# Swapping residues in a nanobody against a Clostridium hydrogenase chaperone

The target is a HypC/HybG/HupF family hydrogenase formation chaperone from Clostridium.

Target sequence: MGITIPLKVIEIKGNEAVGEINGMRKNVRIDFIDSLEEGDYILINSGVALNKVSKKDALEIKEYMDSMSKL

Starting nanobody, numbered sequentially along the chain: QVQLVESGGGSVQAGGSLRLSCAASGSIFGIFLMGWYRQAPGKQRELVAAIFSDGSTSYADFVKGRFTISRDNAKNTVYLQMNSLKPEDTAVYYCKAIQLASSSRGTSDSYWGQGTQVTVSS

Predicted starting complex, target first:
């Protein structure tokens, strides 16, 4: 199973969006998300947005992900 | 609504072990992760460990293999096995869950347990 990561939505173009985490931009499919706006946060897996998440939850998920690396 | 109930805290000598439990109940569908935070007096809350819905785990650096998070899906319960405890592990340990919406229009919610005290004496 690929890793699920949080992104902040920067730009929306039809069924795709550009999201950002740690300065890295990723293109994602957003077919399953209604009412998505720039500035919203999403969880993605394998280039597909699975869920919208609150900013608070996205930042906490990111905190867990950042803590996974010791090196 | 999700309810989280922690148990397993207590007092132990340095070098000892404790097993914390966090049972989730209520509307538990869509829980994406469950995890543990701790807060010692005068210190900021800090991440300890988390387990994601896909079974992957995350640990804080200070854990260094001493703690293990696991899940029993039949009981909707997450465990934190804490070995080789040190006085600096003394804190209130909180369970947290992040739940994803079941609809394409919803967003996530998060829930906290009440906390359980862990005290490690030298």
């Amino acid at each position: 199973m690929g890793i699920t990561i949080p992104l902040k939505v920067i730009e929306i173009k039809g069924n795709e969006a550009v999201g950002e985490i740690n300065g890295m931009r990723k293109n994602v499919r957003i077919d399953f998300i209604d009412s998505l706006e720039e500035g919203d946060y999403i969880l993605i897996n394998s280039g597909v947005a699975l869920n919208k998440v609150s900013k608070k939850d996205a930042l906490e998920i990111k905190e867990y992900m950042d803590s996974m690396s010791k090196l | 609504q999700v309810q989280l109930v922690e148990s397993g805290g207590g007092s132990v000598q340095a070098g000892g072990s404790l097993r914390l439990s966090c049972a989730a109940s209520g509307s538990i569908f869509g829980i994406f992760l469950m995890g543990w935070y701790r807060q010692a007096p005068g210190k900021q809350r800090e991440l300890v460990a988390a387990i994601f819905s896909d079974g992957s785990t995350s640990y804080a650096d200070f854990v260094k293999g001493r703690f293990t998070i696991s899940r029993d899906n039949a009981k909707n319960t997450v465990y934190l096995q804490m070995n080789s405890l040190k006085p600096e592990d003394t804190a209130v340990y909180y369970c947290k869950a992040i739940q994803l919406a079941s609809s394409s229009r919803g967003t996530s919610d998060s829930y906290w347990g009440q906390g359980t005290q862990v005290t490690v004496s030298s």

None of these binders has been made or tested, so every structure and binding effect is a prediction.

## 1. What does S108L do in CDR3?

The modelled interface deteriorates. In the starting design, binder S108 rests against target V53 and D57, and hydrogen-bonds to D57 and the backbone of S54. Leucine is larger and has no hydroxyl, so it probably cannot serve this polar spot, although the variant is placed too uncertainly to confirm that. The starting sequence remains the working design.

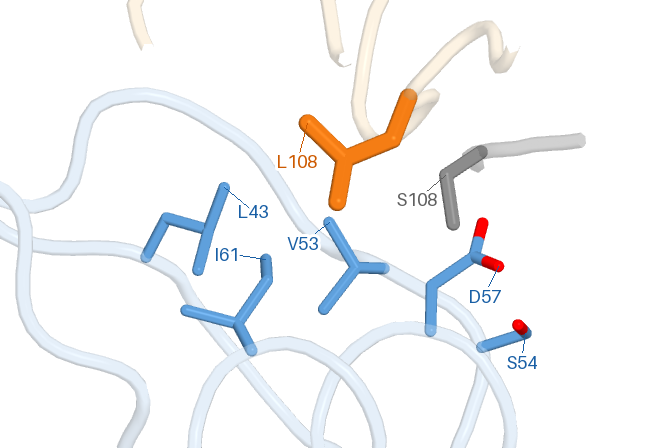
S108L near target V53, S54 and D57, with the old side chain in gray, the new one in orange and target residues in blue. In every panel, a dashed line is a polar contact in that particular model; the text goes by what most predictions agree on, which may be fewer bonds.

## 2. How does R105Y, also in CDR3, fare?

This swap makes the modelled interface deteriorate. Binder R105 lies against target D34 and hydrogen-bonds to S35, while the tyrosine variant has no reliable binding position. A flexible, positively charged side chain plausibly suits an acidic loop better than a stiff, neutral ring does. Arginine stays.

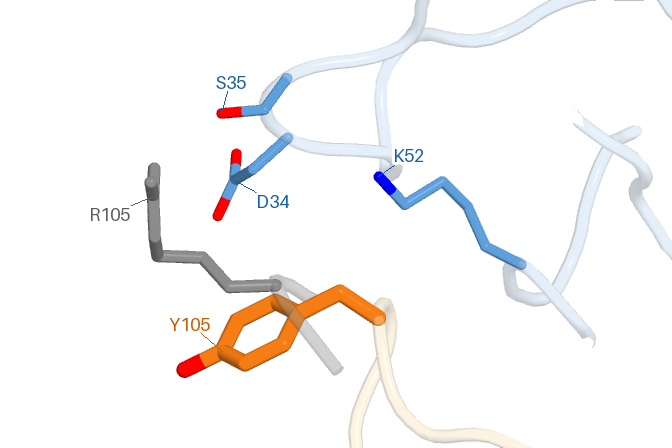
R105Y with target D34, S35 and K52.

## 3. What comes of F32L/Y59F, in CDR1 and CDR2?

The modelled interface holds about level. Binder F32 touches target T4, L43 and I61, whereas the smaller leucine reaches only I61. Binder position 59 just grazes target S67 with either ring, and framework Y37 gains a hydrogen bond to target Y64. That gain may offset the lost packing, but neither swap can be judged alone. The working design is unchanged.

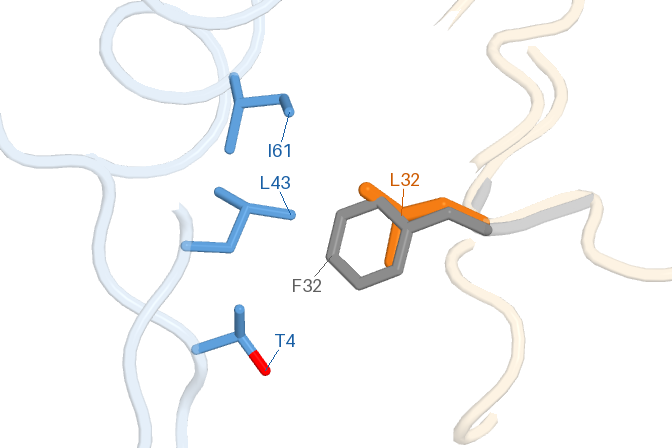
F32L among target T4, L43 and I61.

## 4. What happens with A101S/G106P in CDR3?

With this pair, the modelled interface deteriorates. Binder A101 hydrogen-bonds through its backbone to target N51, and G106 only brushes K52. The variant cannot be positioned with confidence. Replacing a flexible glycine with proline could distort the loop, but the added serine hydroxyl may also be responsible. Neither swap is kept.

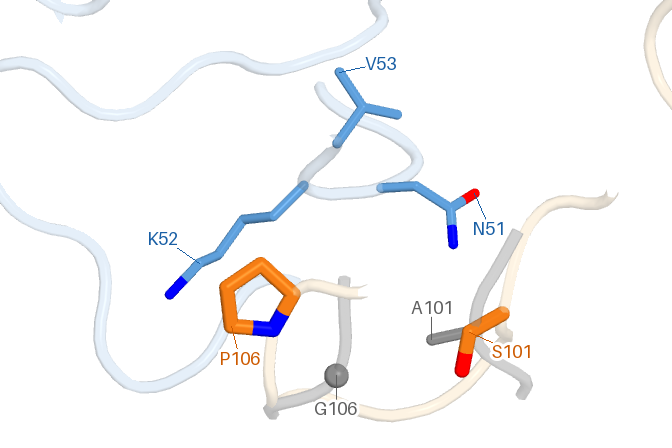
G106P and A101S beside target N51, K52 and V53.

## 5. What is the effect of K96R at the base of CDR3?

The modelled interface deteriorates, even though the charge is conserved. Binder K96 lies against target E60 and forms a salt bridge with it. The arginine variant yields no dependable arrangement, which suggests that its broad, flat tip fits less well than lysine's compact amine. Lysine is retained.

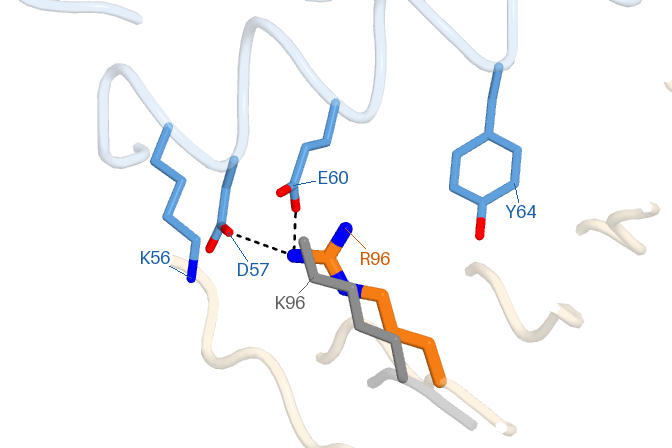
K96R with target K56, D57, E60 and Y64.

## 6. How does I98Y in CDR3 turn out?

The modelled interface improves greatly. Binder I98 touches target D57 and I61. Tyrosine keeps both, extends to E60 and hydrogen-bonds to it. A ring with a polar tip seems well matched to a helix face that mixes hydrophobic and acidic residues.

Other contacts shift too. Binder L33 moves from target Y64 to I61, the backbone of A49 gains a hydrogen bond to Y64, and F52 meets I3. Binder K96 loses its packing against target E60, as does L100 against N51. The I98Y variant becomes the working design.

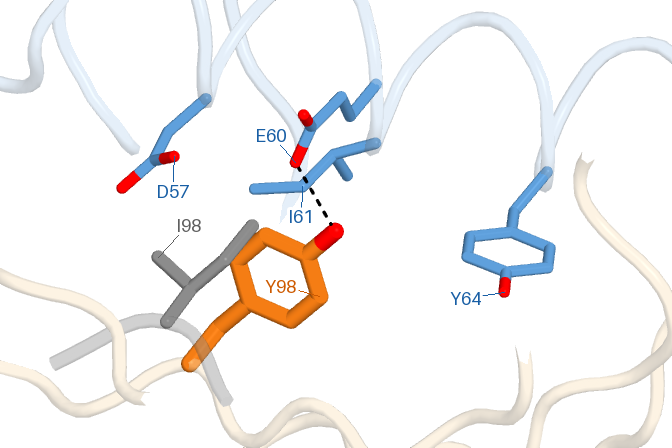
I98Y beside target D57, E60, I61 and Y64.

## 7. What does S104P do to this working design?

It leaves the modelled interface essentially unchanged. Binder S104 now sits against the target's F32 and hydrogen-bonds to its backbone. Proline keeps the contact without the bond, so that bond appears dispensable. Elsewhere, binder F52 picks up target M65, while binder Y37 loses touch with E60. The swap is not carried forward.

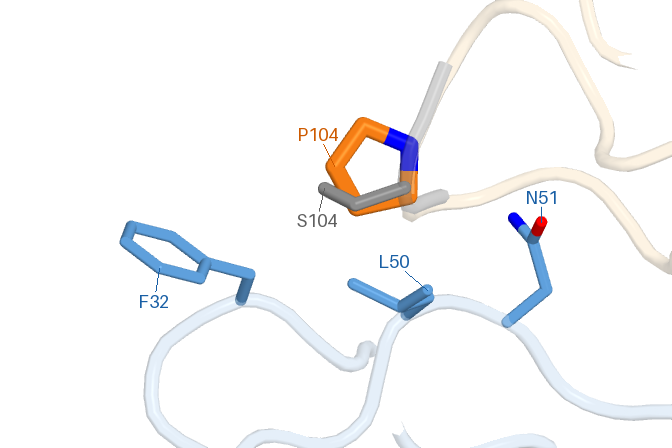
S104P near target F32, L50 and N51.

## 8. What follows from L33H in CDR1?

The modelled interface deteriorates sharply. Binder L33 makes a hydrophobic contact with target I61, and with histidine there the nanobody has no trustworthy placement. The likely problem is a polar ring on a greasy patch that offers its nitrogens little to bond with. Leucine remains.

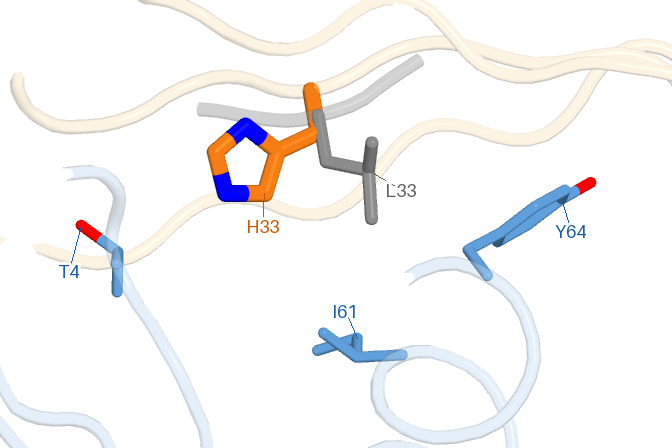
L33H laid onto the earlier design's pose, with target T4, I61 and Y64.

## 9. How does the CDR2 pair A50R/Y59R perform?

Together they cause the modelled interface to deteriorate severely. Binder A50 nestles against target Y64, whereas arginine instead hydrogen-bonds to the backbone of I61. At binder position 59, a faint contact with target S67 disappears. The framework suffers too: W36 loses its backbone hydrogen bond to target Y64, and Y37 comes away from both Y64 and E60.

Crowding by R50 would explain the disruption around target Y64, but the two swaps are not separated. Both are dropped.

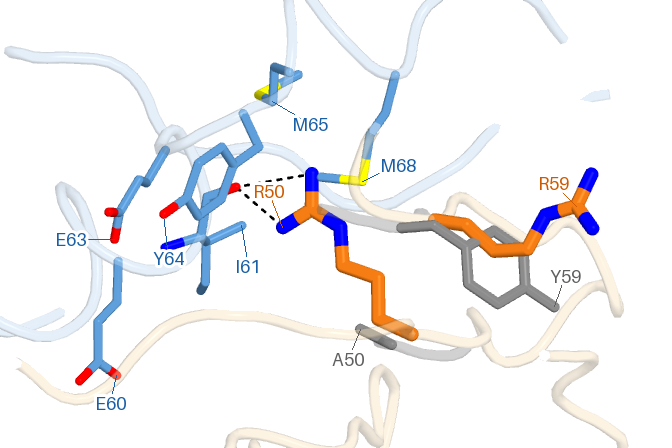
A50R and Y59R with target E60, I61, Y64 and M68.

## 10. What does K96R do with Y98 in place?

Here the modelled interface deteriorates by a wide margin. In the working design, binder K96 forms salt bridges with both target D57 and E60. As in design 5, arginine leaves the complex poorly defined. Seeing this in both backgrounds supports the idea that the site depends on lysine's shape as well as its charge, and K96 stays.

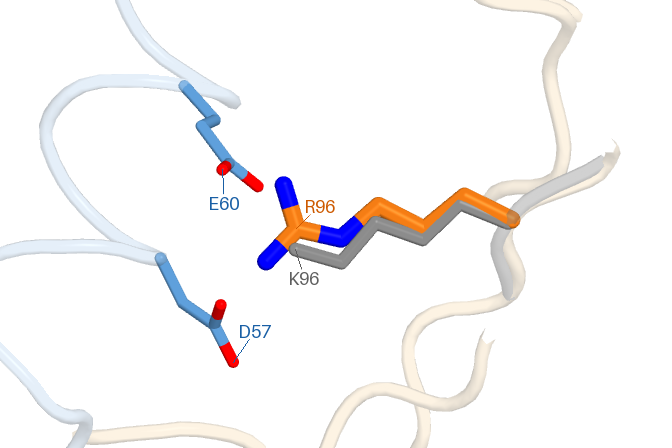
K96R laid onto the earlier design's pose, next to target D57 and E60.

## 11. How does S58D in CDR2 fare?

The modelled interface deteriorates markedly. Binder S58 touches target Y64 and M68 and hydrogen-bonds to the backbone of Y64. Aspartate keeps only the M68 contact. Binder A49 also loses its bond to target Y64 and Y37 parts from E60, although Y98 gains contact with Y64.

Serine's hydroxyl can donate a hydrogen bond to a backbone carbonyl, while a charged aspartate cannot, which may account for the loss. Serine is kept.

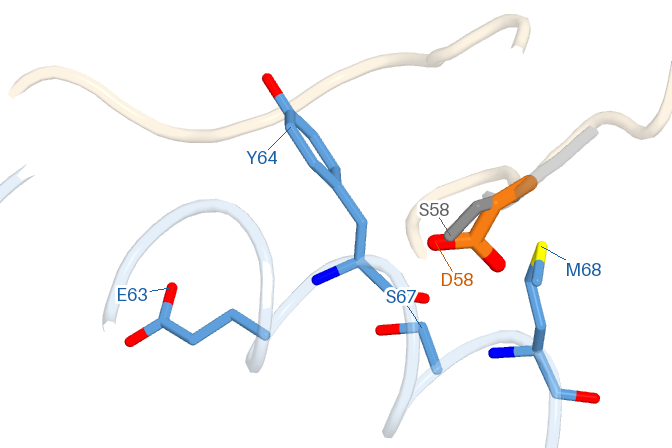
S58D near target E63, Y64, S67 and M68.

## 12. What comes of D54P/D109E, in CDR2 and CDR3?

The modelled interface improves. Binder position 54 touches target I3 before and after, but proline offers that hydrophobic residue a nonpolar ring in place of a charge. Binder D109 sits close to the similarly charged target D57, which the longer glutamate only skims. Binder S108 gains contact with target V53, and Y37 loses contact with E60.

A better match to I3, eased repulsion or both could explain the gain. The two swaps join I98Y in the working design.

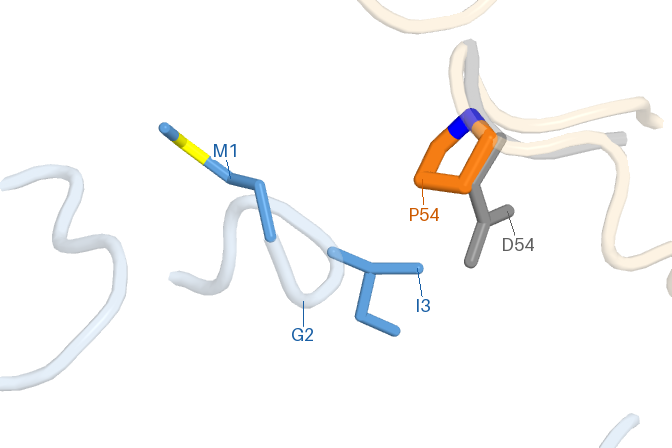
D54P beside target M1, G2 and I3.

## 13. What happens when F32Y/S104P changes CDR1 and CDR3?

The result is a modelled interface that deteriorates. Binder Y32 touches target T4, L43 and I61 just as phenylalanine does, and P104 stays against the target's F32 without serine's hydrogen bond. Binder F52 gains target Y64 and M65, but Y98 loses its packing against E60 and L100 leaves L43.

Since S104P alone makes little difference in design 7, suspicion falls on tyrosine's hydroxyl in a largely hydrophobic patch, though the background has changed since then. The pair is set aside.

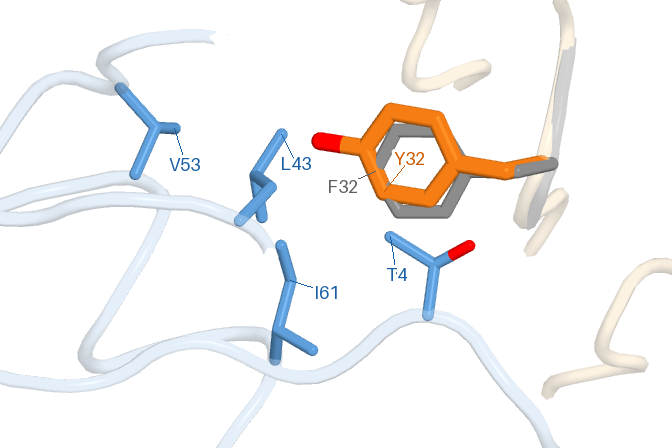
F32Y among target T4, L43, V53 and I61.

## 14. What does S58M/S110Y do, in CDR2 and CDR3?

The modelled interface deteriorates steeply. Both binder serines make hydrogen bonds, S58 to the backbone of target Y64 and S110 to D57, and S58 also touches Y64 and M68. With the larger residues, no credible placement emerges. Methionine, like aspartate earlier, lacks the hydroxyl at position 58, and tyrosine may be too long at 110. Either could be the cause, and both serines stay.

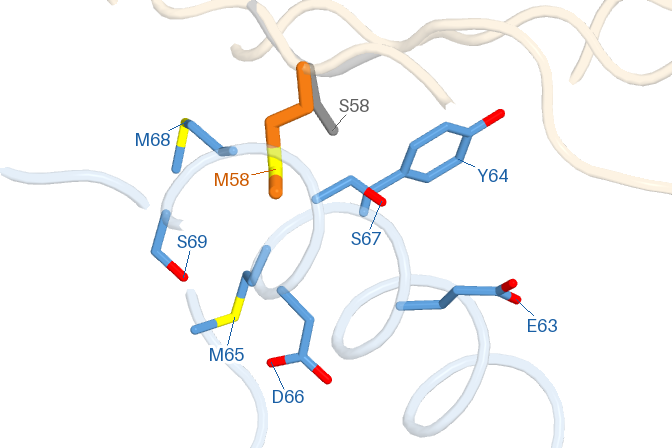
S58M laid onto the earlier design's pose, with target Y64, S67 and M68.

## 15. How does F32Y/S56L, in CDR1 and CDR2, turn out?

The modelled interface deteriorates with these swaps. Binder Y32 keeps phenylalanine's contacts with target T4, L43 and I61. Binder S56 only grazes target I3 and M68, while leucine settles against I3. As in design 13, binder F52 gains target Y64 and M65, and L100 loses L43.

The repeated pattern points toward F32Y, perhaps because its hydroxyl disturbs packing around target L43, but that swap is never tried alone. The working design stands.

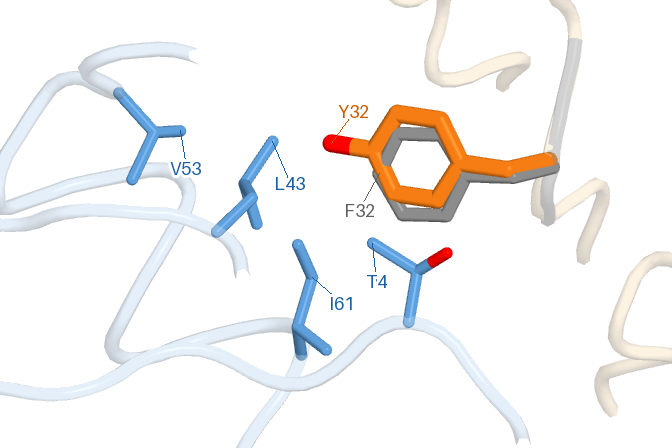
F32Y with target T4, L43, V53 and I61.

## 16. What is the effect of F29S/S104P, in CDR1 and CDR3?

Little changes in the modelled interface. Binder position 29 makes no lasting contact with the target as either phenylalanine or serine. P104 again gives up the hydrogen bond to the target's F32 while still touching that residue. Both positions seem tolerant of these swaps, but neither swap is adopted.

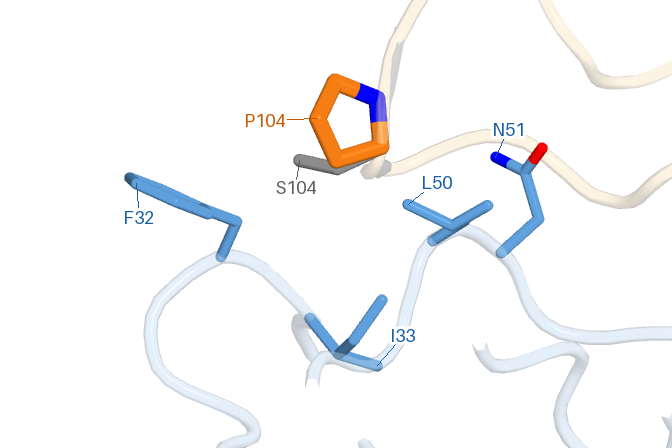
S104P near target F32, I33, L50 and N51.

## 17. How does Y98L in CDR3 perform?

The modelled interface deteriorates substantially. Binder Y98 spans target D57, E60 and I61 and hydrogen-bonds to E60, whereas the leucine variant finds no convincing position. Like the original isoleucine, leucine is shorter and has no hydroxyl, so hydrophobicity alone appears insufficient to match tyrosine here. Y98 is retained.

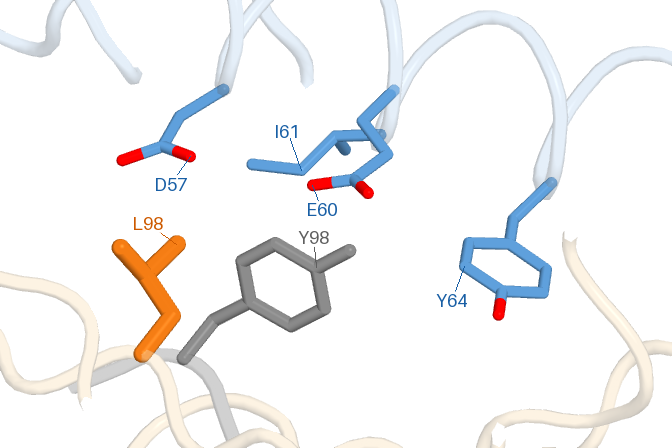
Y98L beside target D57, E60, I61 and Y64.

## 18. What follows from K96H/Y98R in CDR3?

This pair makes the modelled interface deteriorate heavily. Binder K96 bridges to target D57 and E60, despite the nearby positive charge of target K56, and Y98 covers D57, E60 and I61. The variant's placement is too uncertain to show new contacts. Histidine is shorter than lysine and mostly neutral, and arginine lacks tyrosine's ring, so both may contribute. Neither is kept.

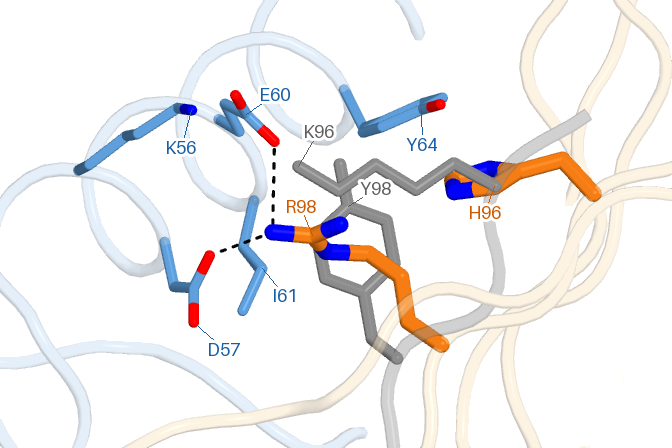
Y98R and K96H with target K56, D57, E60, I61 and Y64.

## Which design comes out best?

Design 12 does, carrying D54P/I98Y/D109E. Its modelled interface improves greatly over the start and is predicted with confidence.

Final sequence: QVQLVESGGGSVQAGGSLRLSCAASGSIFGIFLMGWYRQAPGKQRELVAAIFSPGSTSYADFVKGRFTISRDNAKNTVYLQMNSLKPEDTAVYYCKAYQLASSSRGTSESYWGQGTQVTVSS

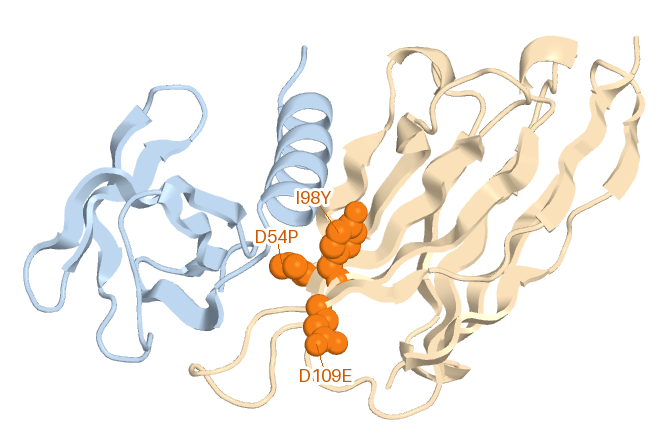
The whole final complex, with the target in pale blue, the binder in pale orange and the side chains that differ from the start as orange spheres.

## What does this target want from a binder?

The predictions favor a close fit to the target helix bearing D57, E60, I61 and Y64. Its acidic residues are best met by binder lysine at 96 and tyrosine at 98, with S110 also bonding to D57. Target I61 suits hydrophobic partners, namely binder L33 and F32, the latter also reaching target T4 and L43. Around target Y64, the models favor small residues at binder 50 and 58, with serine's hydroxyl at 58, alongside framework Y37 and L47.

Further along CDR3, they favor a small polar residue at 108, arginine at 105 facing target D34, and a loop whose backbone can bond to target N51 and K52. Proline at binder 54 and glutamate at 109 help as a pair, while positions 29 and 104 appear more forgiving.

The swaps to avoid are arginine at 96, histidine at 33, aspartate at 58, leucine at 98 or 108, and tyrosine at 105. Tyrosine at 32, proline at 106 and bulky residues at 50, 58 or 110 also look unfavorable, though that evidence comes only from paired swaps.